# A nanobody interface on an ArsR/SmtB family regulator

A glutamine stands at the end of a target helix, between a run of nonpolar residues and a loop that begins with histidine and proline. It belongs to a metalloregulator ArsR/SmtB family transcription factor from Micrococcales, and the sequence used may represent only one domain. The binder is a 126-residue nanobody. All structures and outcomes here are computational predictions, presumably reasonable but not measured.

Target sequence: MVQMTAESEDRAIAGAVDVFRTLAEGTRIRIILALAQHPESSVGQLASRVGRPAPAVSQHLNRLQRSGMVRRQRDGQRMLYHLVDEHAADLANTALHYAAVHLEDRPTHHAQTR

Starting nanobody: QVQLVESGGGSVQAGGSLRLSCAASGNVSTLQNLGWFRQAPGKEREGVAALVKLFGETYYADSVKGRFTVSLDNAKNTVYLQMNSLKPEDTALYYCAALERIIYNFLKRLDKIDYWGQGTQVTVSA

Here is the predicted structure of the unmutated complex.
């Protein structure tokens, strides 16, 4: 195995940035977590679970599919979506936990009118 | 850390009702799955009912569907199990359980549970 070059290392970092950019959206985080709980879901099921219109959820699913986080498979007359593997759900769960531990207790959230 | 304390257990005749309560305290904002498991004498602990906090979804073991209802009072950090039409087969020690992650099939994943209560006894006589 050859050692990674400087270009290869930059490409890996750029890939990680793209992963975080994909996850930097509340509806996409909710979709990922809904698929973690319900491994095969239609657009309609996801829209109901995340509380957003189906066209918006469909656009988010297209972004997630292009990023390699979800795939779809035909089941009769509908398309079912699933996570490609556990990594997207792991990231989303970790981000939720981090926020709950470190960000929820922001006592200066009121922007301290003073 | 989170502490879970159950209450509301007791004895009732078949056909009766009980409501269990589970008060959660500590860093409760990390919890995503909250639910109830039970263990009858000589049997393995089994999932009964659960709620996913983020989505507000509930799910149930087949043996209790239509008879039991799980709910959450977010202001009190208390999860309830309303048990109706009780049967002798429901006799068990009931445990509150919580998990900090959203995962598939929480009621079958005893190995993933982050916090357990001490349990409250439910006894249903014929």
């Amino acid at each position: 195995m050859v050692q990674m070059t400087a270009e290869s290392e930059d490409r890996a970092i750029a890939g990680a940035v793209d992963v975080f950019r994909t996850l930097a959206e509340g509806t996409r985080i909710r979709i990922i977590l809904a698929l973690a709980q319900h491994p095969e879901s239609s657009v309609g099921q996801l829209a109901s679970r995340v509380g957003r219109p189906a066209p918006a959820v469909s656009q988010h699913l297209n972004r997630l599919q292009r990023s390699g986080m979800v795939r779809r498979q035909r089941d009769g007359q509908r398309m079912l979506y699933h996570l490609v593997d556990e990594h997207a759900a792991d990231l989303a769960n970790t981000a939720l936990h981090y926020a709950a531990v470190h960000l929820e207790d922001r006592p200066t959230h009121h922007a301290q009118t003073r | 850390q989170v502490q879970l304390v159950e209450s509301g257990g007791g004895s009732v005749q078949a056909g009766g009702s009980l409501r269990l309560s589970c008060a959660a305290s500590g860093n409760v904002s990390t919890l995503q799955n909250l639910g109830w498991f039970r263990q009858a004498p000589g049997k393995e602990r089994e999932g009964v009912a659960a709620l996913v906090k983020l989505f507000g979804e509930t799910y149930y073991a087949d043996s209790v569907k239509g008879r039991f209802t799980v709910s959450l009072d977010n202001a009190k950090n208390t999860v309830y199990l309303q048990m109706n039409s009780l049967k002798p087969e429901d006799t068990a020690l009931y445990y509150c359980a919580a998990l900090e992650r959203i995962i598939y099939n929480f009621l079958k994943r005893l190995d993933k549970i982050d916090y357990w209560g001490q349990g409250t006894q439910v006894t249903v006589s014929a």

Numbering runs sequentially along each chain, not by an antibody scheme. The glutamine is target Gln37. All mutations are in the nanobody, and each variant is compared with the parent sequence, the best design up to that point.

## CDR2 and the helix ending at Gln37

The first variant combines Asn27Asp in CDR1 with Phe55Tyr in CDR2. Asn27 only grazes target Val101, while Phe55 lies against target Arg30, Leu33 and Ala34. The variant ranks far worse than the starting sequence and has no reliable pose. A tyrosine hydroxyl may fit poorly on this largely nonpolar patch, although the new charge at 27 could also contribute.

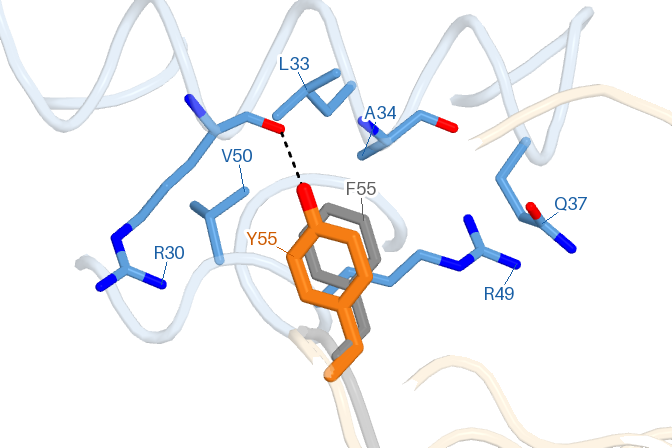
Phe55Tyr beside target Arg30, Leu33 and Ala34, with the old side chain in gray, the new one in orange and target residues in blue. These views use one predicted model apiece and draw its polar contacts as dashes; the text goes by what most predictions agree on, which may be fewer bonds.

Phe55Tyr next appears with Asn27Tyr, Ser29Asn and Tyr104Leu. Ser29 in CDR1 hydrogen-bonds to target Glu104 and the backbone of Ala100. Tyr104 in CDR3 rests on target Pro39 and shares a backbone hydrogen bond with Ala36. This combination is far inferior by the score, and its placement is uncertain. Changes in all three loops leave the cause open.

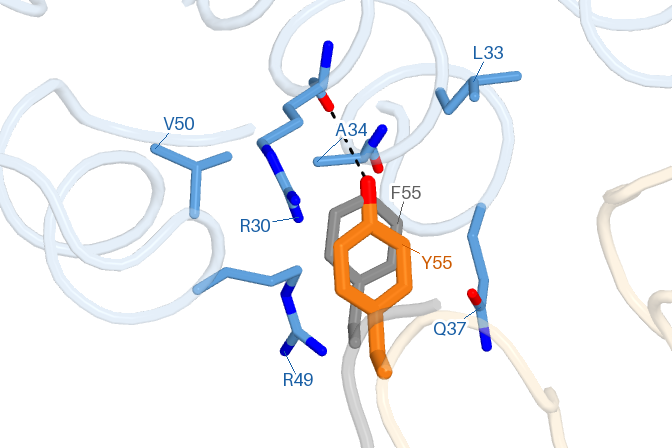
Phe55Tyr near target Arg30, Leu33, Ala34 and Gln37.

Phe55Val replaces the ring that covers target Leu33 and Ala34, and Ile103Leu alters a CDR3 residue at the fringe of target Ala36 and Gln37. The pair is predicted to destabilize the complex greatly, and no dependable pose emerges. Valine is hydrophobic but may be too short to cover the same surface.

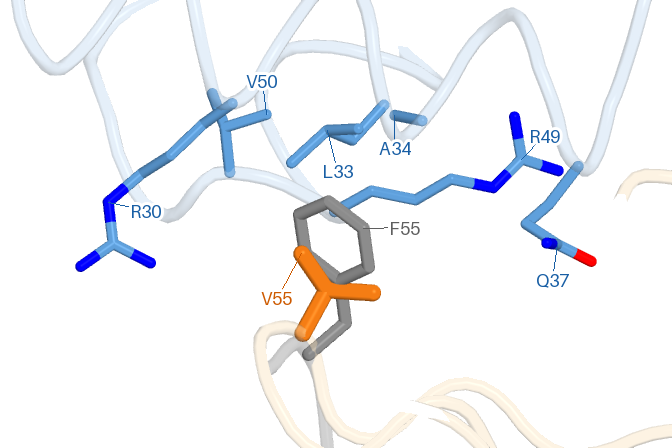
Phe55Val facing target Arg30, Leu33 and Ala34.

Another variant carries Asn27Tyr, Glu57Asp and Ile103Tyr. Positions 27 and 103 are peripheral, whereas Glu57 in CDR2 hydrogen-bonds to target His38 and forms a salt bridge with Arg49. The variant ranks far worse, with no trustworthy binding mode. Aspartate keeps the charge but loses a methylene of reach, which may matter, as may the bulk of the added tyrosines.

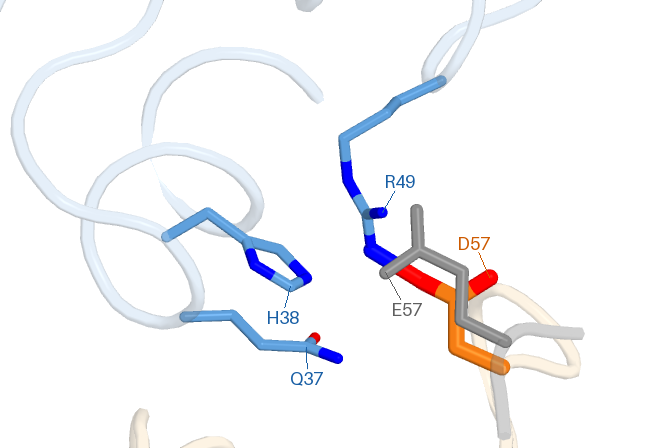
Glu57Asp near target Gln37, His38 and Arg49.

## Around Gln37 and the adjoining loop

Thr30Val, Val52Thr and Tyr104Ser are introduced together. Thr30 in CDR1 contacts target His97, Val52 in CDR2 contacts Gln37, and Tyr104 lies over Pro39. This variant is superior by the score and becomes the parent sequence. Val30 stays on target His97, and Thr52 adds a hydrogen bond to Gln37 while still packing against it. Ser104 keeps the backbone bond to target Ala36 and touches both Gln37 and Pro39. Threonine plausibly helps by offering the glutamine a hydroxyl on a valine-like shape, though its share of the gain is not isolated.

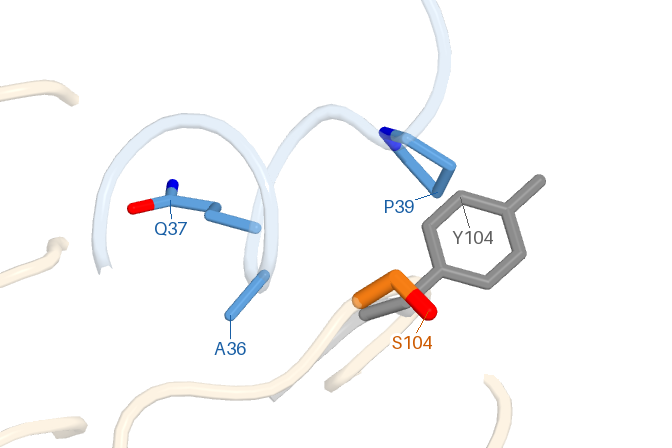
Tyr104Ser beside target Ala36, Gln37 and Pro39.

The new parent sequence receives Ser29Arg, Phe55Tyr, Arg101His and Ser104Arg. Ser29 bonds to the backbone of target Ala100, Phe55 and Ser104 sit along the Gln37 helix, and Arg101 in CDR3 pairs with target Asp90 and leans on Asn93. The result ranks far worse and cannot be placed with confidence. Arginines may crowd the spaces that serines occupied, but the other mutations could equally be responsible.

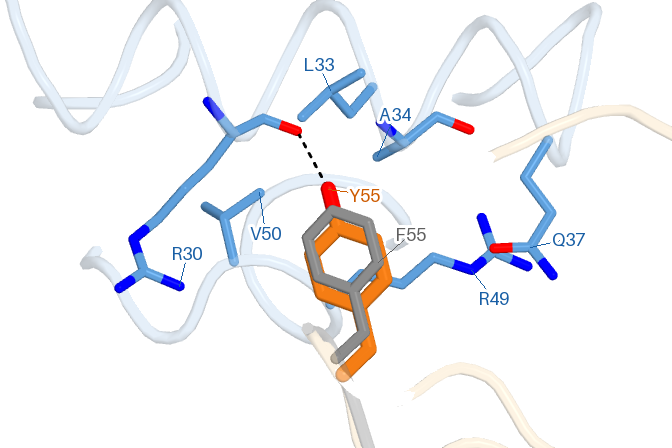
Phe55Tyr with target Arg30, Leu33, Ala34 and Arg49.

Phe55Leu and Ser104Glu change the residues lying on target Arg30, Leu33 and Ala34 and on Gln37 and Pro39, respectively. A large destabilization of the complex is predicted. Leu55 reaches only target Ala34, and the neighboring binder residue Leu54 loses Leu33. Binder Glu104 retains the backbone bond and target Pro39, but not Gln37. Binder Tyr59 gains packing and a hydrogen bond with Gln37, and Glu57 now packs against target Arg49. These gains apparently fail to offset the reduced cover over the nonpolar patch.

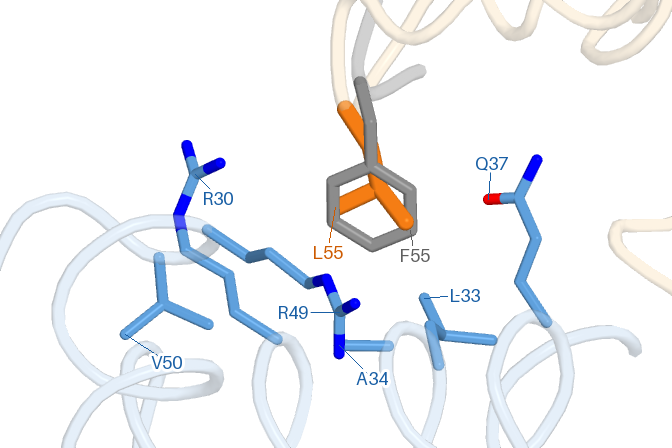
Phe55Leu against target Arg30, Leu33 and Ala34.

## Leu33 and the His97 helix

Val30Asn, Glu57His and Ile102Val each alter a contact residue. Val30 rests on target His97, and Glu57 engages His38 and Arg49. Ile102 in CDR3 packs against target Leu33 and Gln37 while its backbone bonds to Asn93. The variant is far inferior by the score and lacks a credible pose. Reduced hydrophobic surface at 30 and 102 and loss of the acid at 57 are all possible causes.

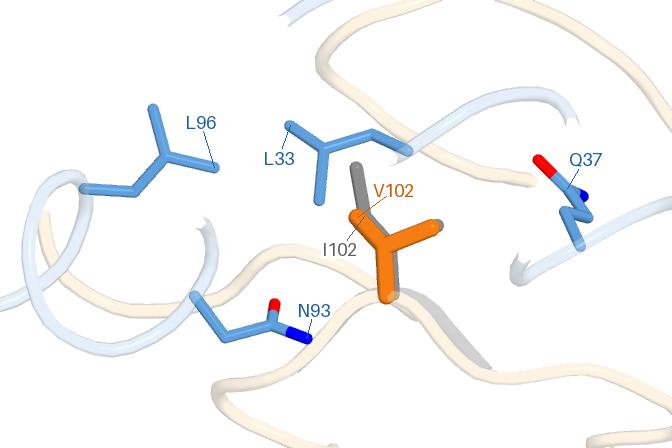
Ile102Val among target Leu33, Gln37, Asn93 and Leu96.

The next variant contains Leu54Ile, Glu100Ser and Ser104Gly. Leu54 touches target Leu33, Glu100 in CDR3 hydrogen-bonds to His97, and Ser104 contacts Gln37 and Pro39. It ranks worse than the parent sequence. Ile54 packs on target Leu96 instead of Leu33, Ser100 scarcely reaches His97, and Gly104 keeps only the backbone bond to Ala36. The loss probably reflects side-chain contacts given up in several places.

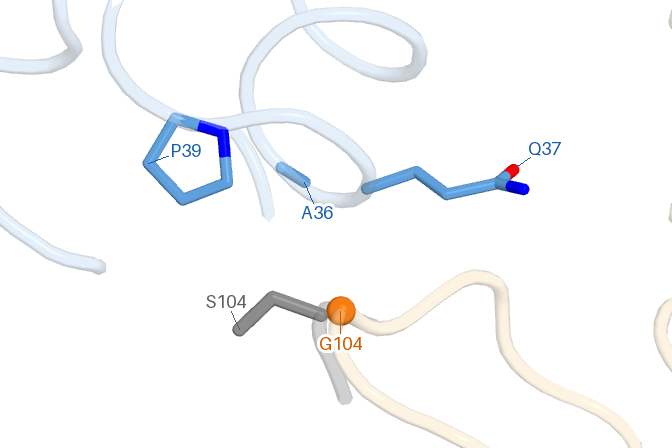
Ser104Gly next to target Ala36, Gln37 and Pro39.

Thr52Ile, Phe55Lys and Tyr59Glu all fall in CDR2. Thr52 bonds to target Gln37, Tyr59 brushes the same residue, and Phe55 covers Arg30, Leu33 and Ala34. Together the mutations are predicted to destabilize the complex severely, leaving the pose unresolved. Isoleucine cannot supply threonine's hydrogen bond, and lysine would bring a positive charge to a greasy surface flanked by target arginines.

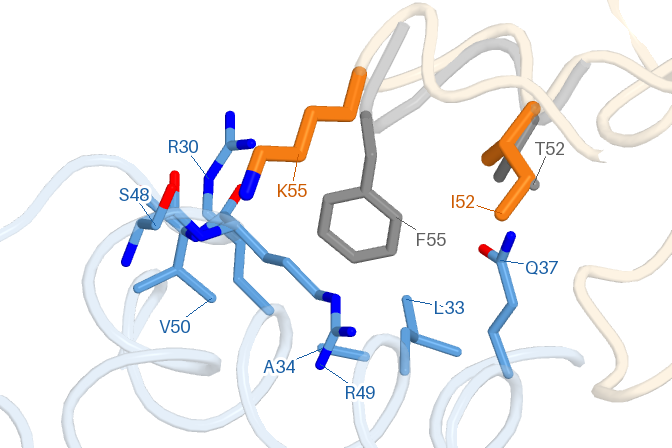
Phe55Lys and Thr52Ile, laid onto the parent's pose, near target Arg30, Leu33, Ala34, Gln37 and Arg49.

Leu54Tyr and Phe55Tyr, both at residues touching target Leu33, are combined with Glu100Gln at the His97 contact and Ser104Asn beside Pro39. This variant ranks far worse, and no well-defined complex is obtained. Adjacent tyrosines may be too bulky or polar for the patch, although the accompanying mutations prevent a firm assignment.

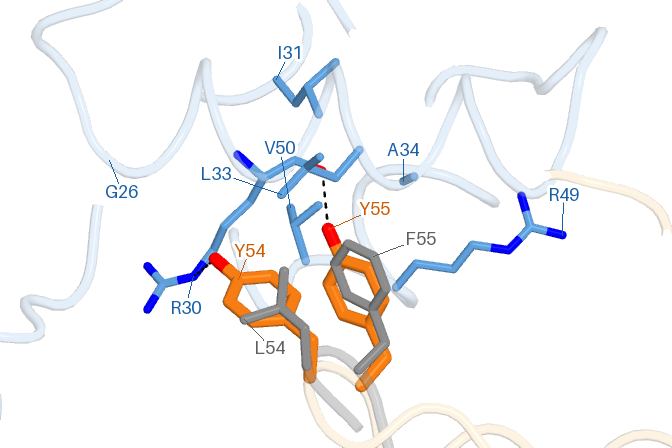
Phe55Tyr and Leu54Tyr near target Arg30, Leu33 and Ala34.

Leu54Gln, Glu57Asp, Tyr59Asp and Ile102Gly are tested as a group. Leu54 and Ile102 both pack against target Leu33, Glu57 reaches His38 and Arg49, and Tyr59 lies at the edge of Gln37. By the score the group is far inferior, and the nanobody's position is in doubt. Removing both aliphatic side chains from Leu33 is a plausible reason.

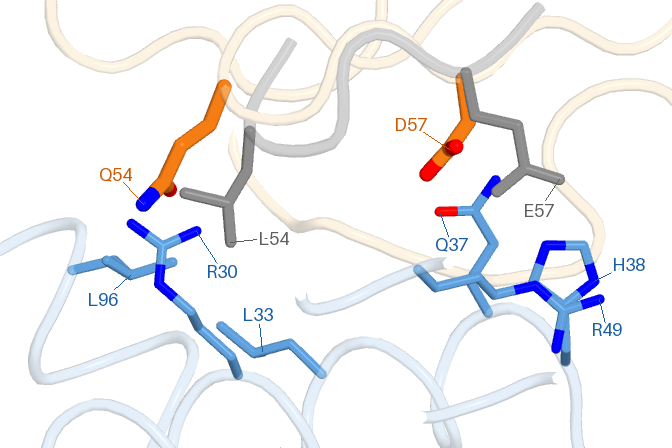
Glu57Asp and Leu54Gln, laid onto the parent's pose, near target Leu33, His38 and Arg49.

Leu31Val changes a CDR1 residue with no persistent target contact, while Glu100Asp shortens the acid bonded to target His97. The pair is predicted to stabilize the complex and is carried forward. Val31 still makes no lasting contact, but Asp100 keeps the hydrogen bond and now also packs against the histidine. The shorter, less flexible side chain may sit more snugly there, though an indirect effect of Val31 on the loop is possible.

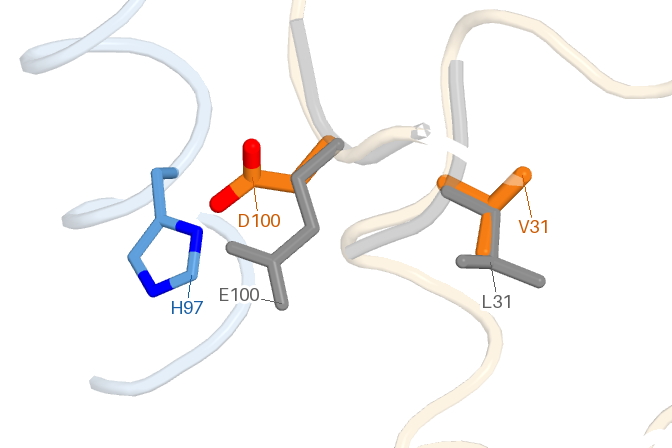
The Glu100Asp and Leu31Val variant, with target His97.

## The Asn93–Ala100 surface and its neighbors

Val30Asp, Leu54Phe, Arg101Gln and Ser104Asp alter residues that contact target His97, Leu33, Asn93 and the Gln37–Pro39 stretch, respectively. The variant ranks far worse than the updated parent sequence and yields no convincing pose. Placing carboxylates at packing positions may carry a desolvation cost, and the larger ring at 54 may add strain.

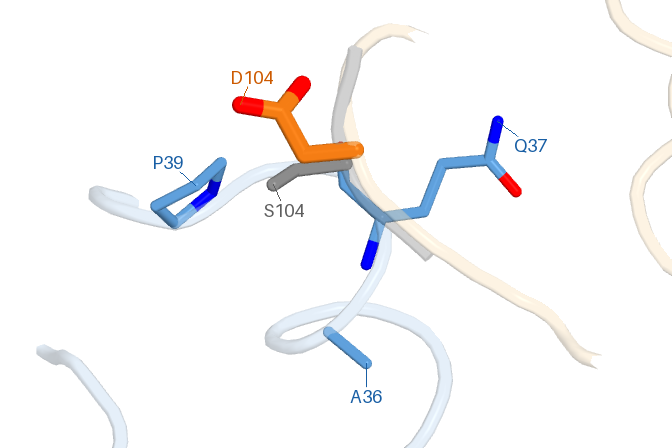
Ser104Asp near target Ala36, Gln37 and Pro39.

Ser29Ala and Arg101Lys are accompanied by Gly56Asp in CDR2 and Asp114Asn in CDR3. Ser29 bonds to the backbone of target Ala100 and Arg101 rests on Asn93, while the other two have no regular target contact. This variant ranks better, and all four mutations enter the parent sequence. Ala29 trades the hydrogen bond for packing on target Ala100, and Lys101 remains on Asn93. A methyl group suits an alanine surface, but such modest contact changes do not clearly explain the gain.

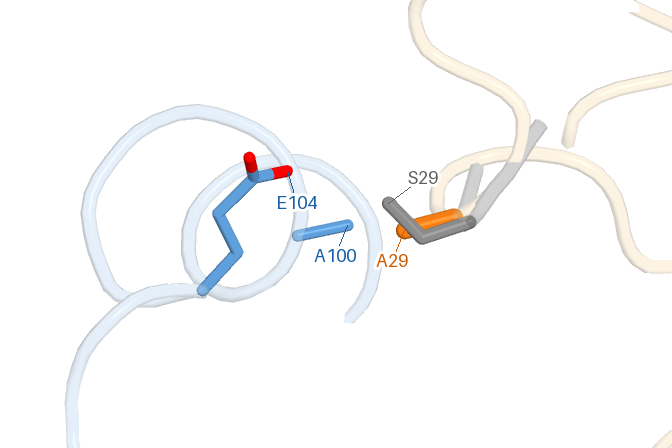
Ser29Ala beside target Ala100 and Glu104.

Leu54Phe, Glu57Leu and Tyr59Phe make CDR2 more hydrophobic. In the parent sequence, Leu54 contacts target Leu33, Glu57 bonds to and packs against His38, and Tyr59 skims Gln37. The variant is far inferior by the score. Phe54 spans target Arg30 and Leu33, Phe59 packs on Gln37, and the backbone of binder Ile103 gains a bond to Gln37. However, Leu57 loses target His38 and only grazes Gln37, and binder Thr52 loses its hydrogen bond. The added contacts seem a poor exchange for these polar interactions.

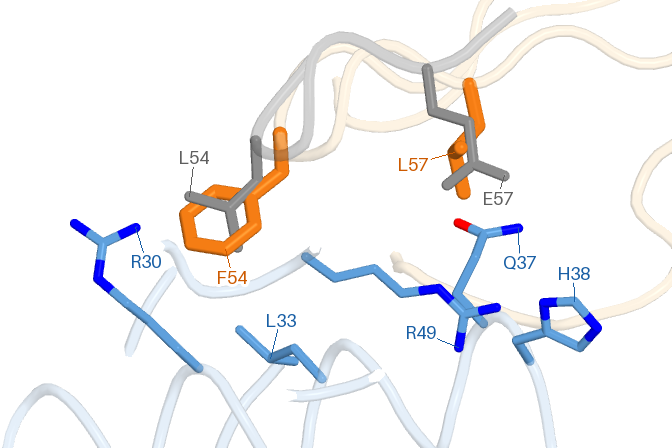
Leu54Phe and Glu57Leu near target Arg30, Leu33, Gln37 and His38.

Thr52Val and Lys101Arg restore starting residues at the contacts with target Gln37 and Asn93. They come with Leu99Ile and Arg109Lys, at CDR3 positions with no sustained target contact. The combination is predicted to destabilize the complex. Arg101 keeps target Asn93, forms a salt bridge with Asp90 and hydrogen-bonds to that residue's backbone. Binder Glu57 regains its salt bridge with target Arg49, and Ala29 touches target Glu104. Val52, however, hardly meets Gln37, and positions 99 and 109 still lack steady contacts. The Gln37 interaction may be worth more than the added salt bridges, though it is not tested alone.

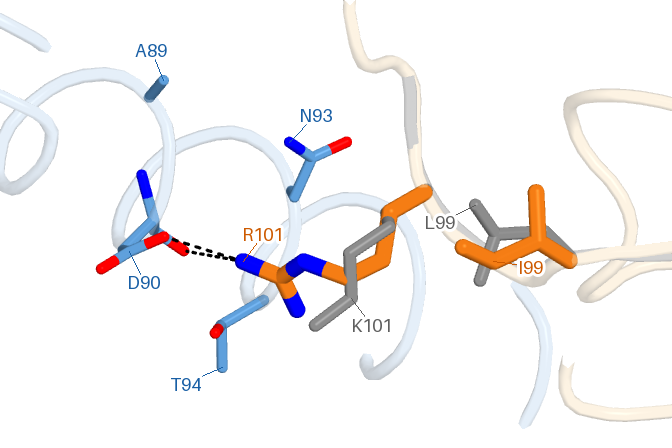
The Lys101Arg and Leu99Ile variant, with target Asp90 and Asn93.

Val30Gly, Leu54Ser, Ile102Leu and Ser104Thr affect all three loops. Val30 packs against target His97 and Ala100, Leu54 and Ile102 share Leu33, and Ser104 lies beside Gln37 and Pro39. The variant ranks far worse, with no secure pose. Glycine and serine remove much of the nonpolar surface at 30 and 54, which may matter more than the subtler changes in CDR3.

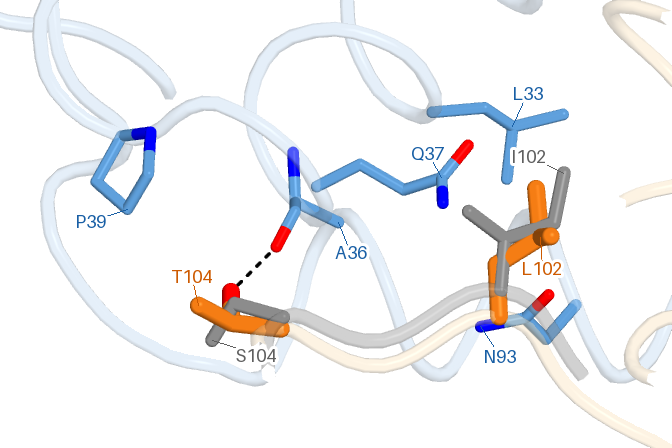
Ile102Leu and Ser104Thr near target Leu33, Gln37, Pro39 and Asn93.

## The assembled interface

The best design overall carries Ser29Ala, Thr30Val, Leu31Val, Val52Thr, Gly56Asp, Glu100Asp, Arg101Lys, Tyr104Ser and Asp114Asn. It ranks far better than the starting nanobody, and its interface is predicted with confidence.

Final nanobody: QVQLVESGGGSVQAGGSLRLSCAASGNVAVVQNLGWFRQAPGKEREGVAALTKLFDETYYADSVKGRFTVSLDNAKNTVYLQMNSLKPEDTALYYCAALDKIISNFLKRLDKINYWGQGTQVTVSA

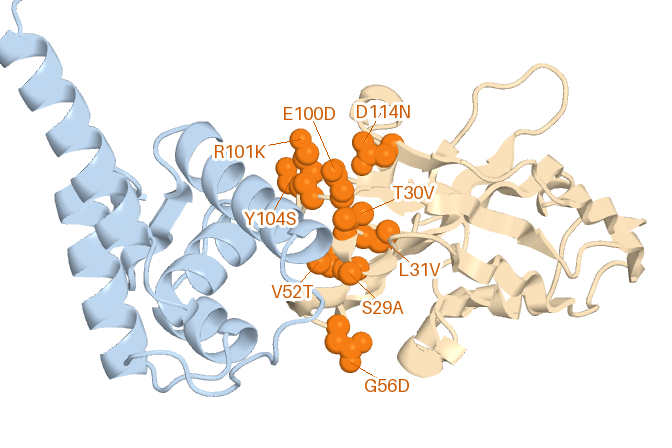
The whole final complex, with the target in pale blue, the binder in pale orange and side chains that differ from the start as orange spheres.

The predictions favor hydrophobic cover over target Leu33 and Ala34, supplied by binder Leu54, Phe55 and Ile102. Every variant that alters one of these ranks worse, even with similar side chains, although each also carries other mutations. Around target Gln37, the favored residues are small and polar: Thr52 bonds to the glutamine, and Ser104 packs beside Pro39 while its backbone bonds to Ala36. Binder Glu57 provides a long acidic side chain for target His38.

On the other helix, the predictions favor compact nonpolar residues at binder positions 29 and 30 against target Ala100 and His97, and a short acid at 100 for His97. Lys101 and the backbone of Ile102 engage target Asn93. Salt bridges to target Asp90 and Arg49 appear dispensable, since the best design has neither. The changes to avoid, on this computed evidence, are shrinking or adding polarity to the side chains over Leu33, placing charge at binder positions 30 or 104, and giving up the hydrogen bonds to Gln37, His38 and His97.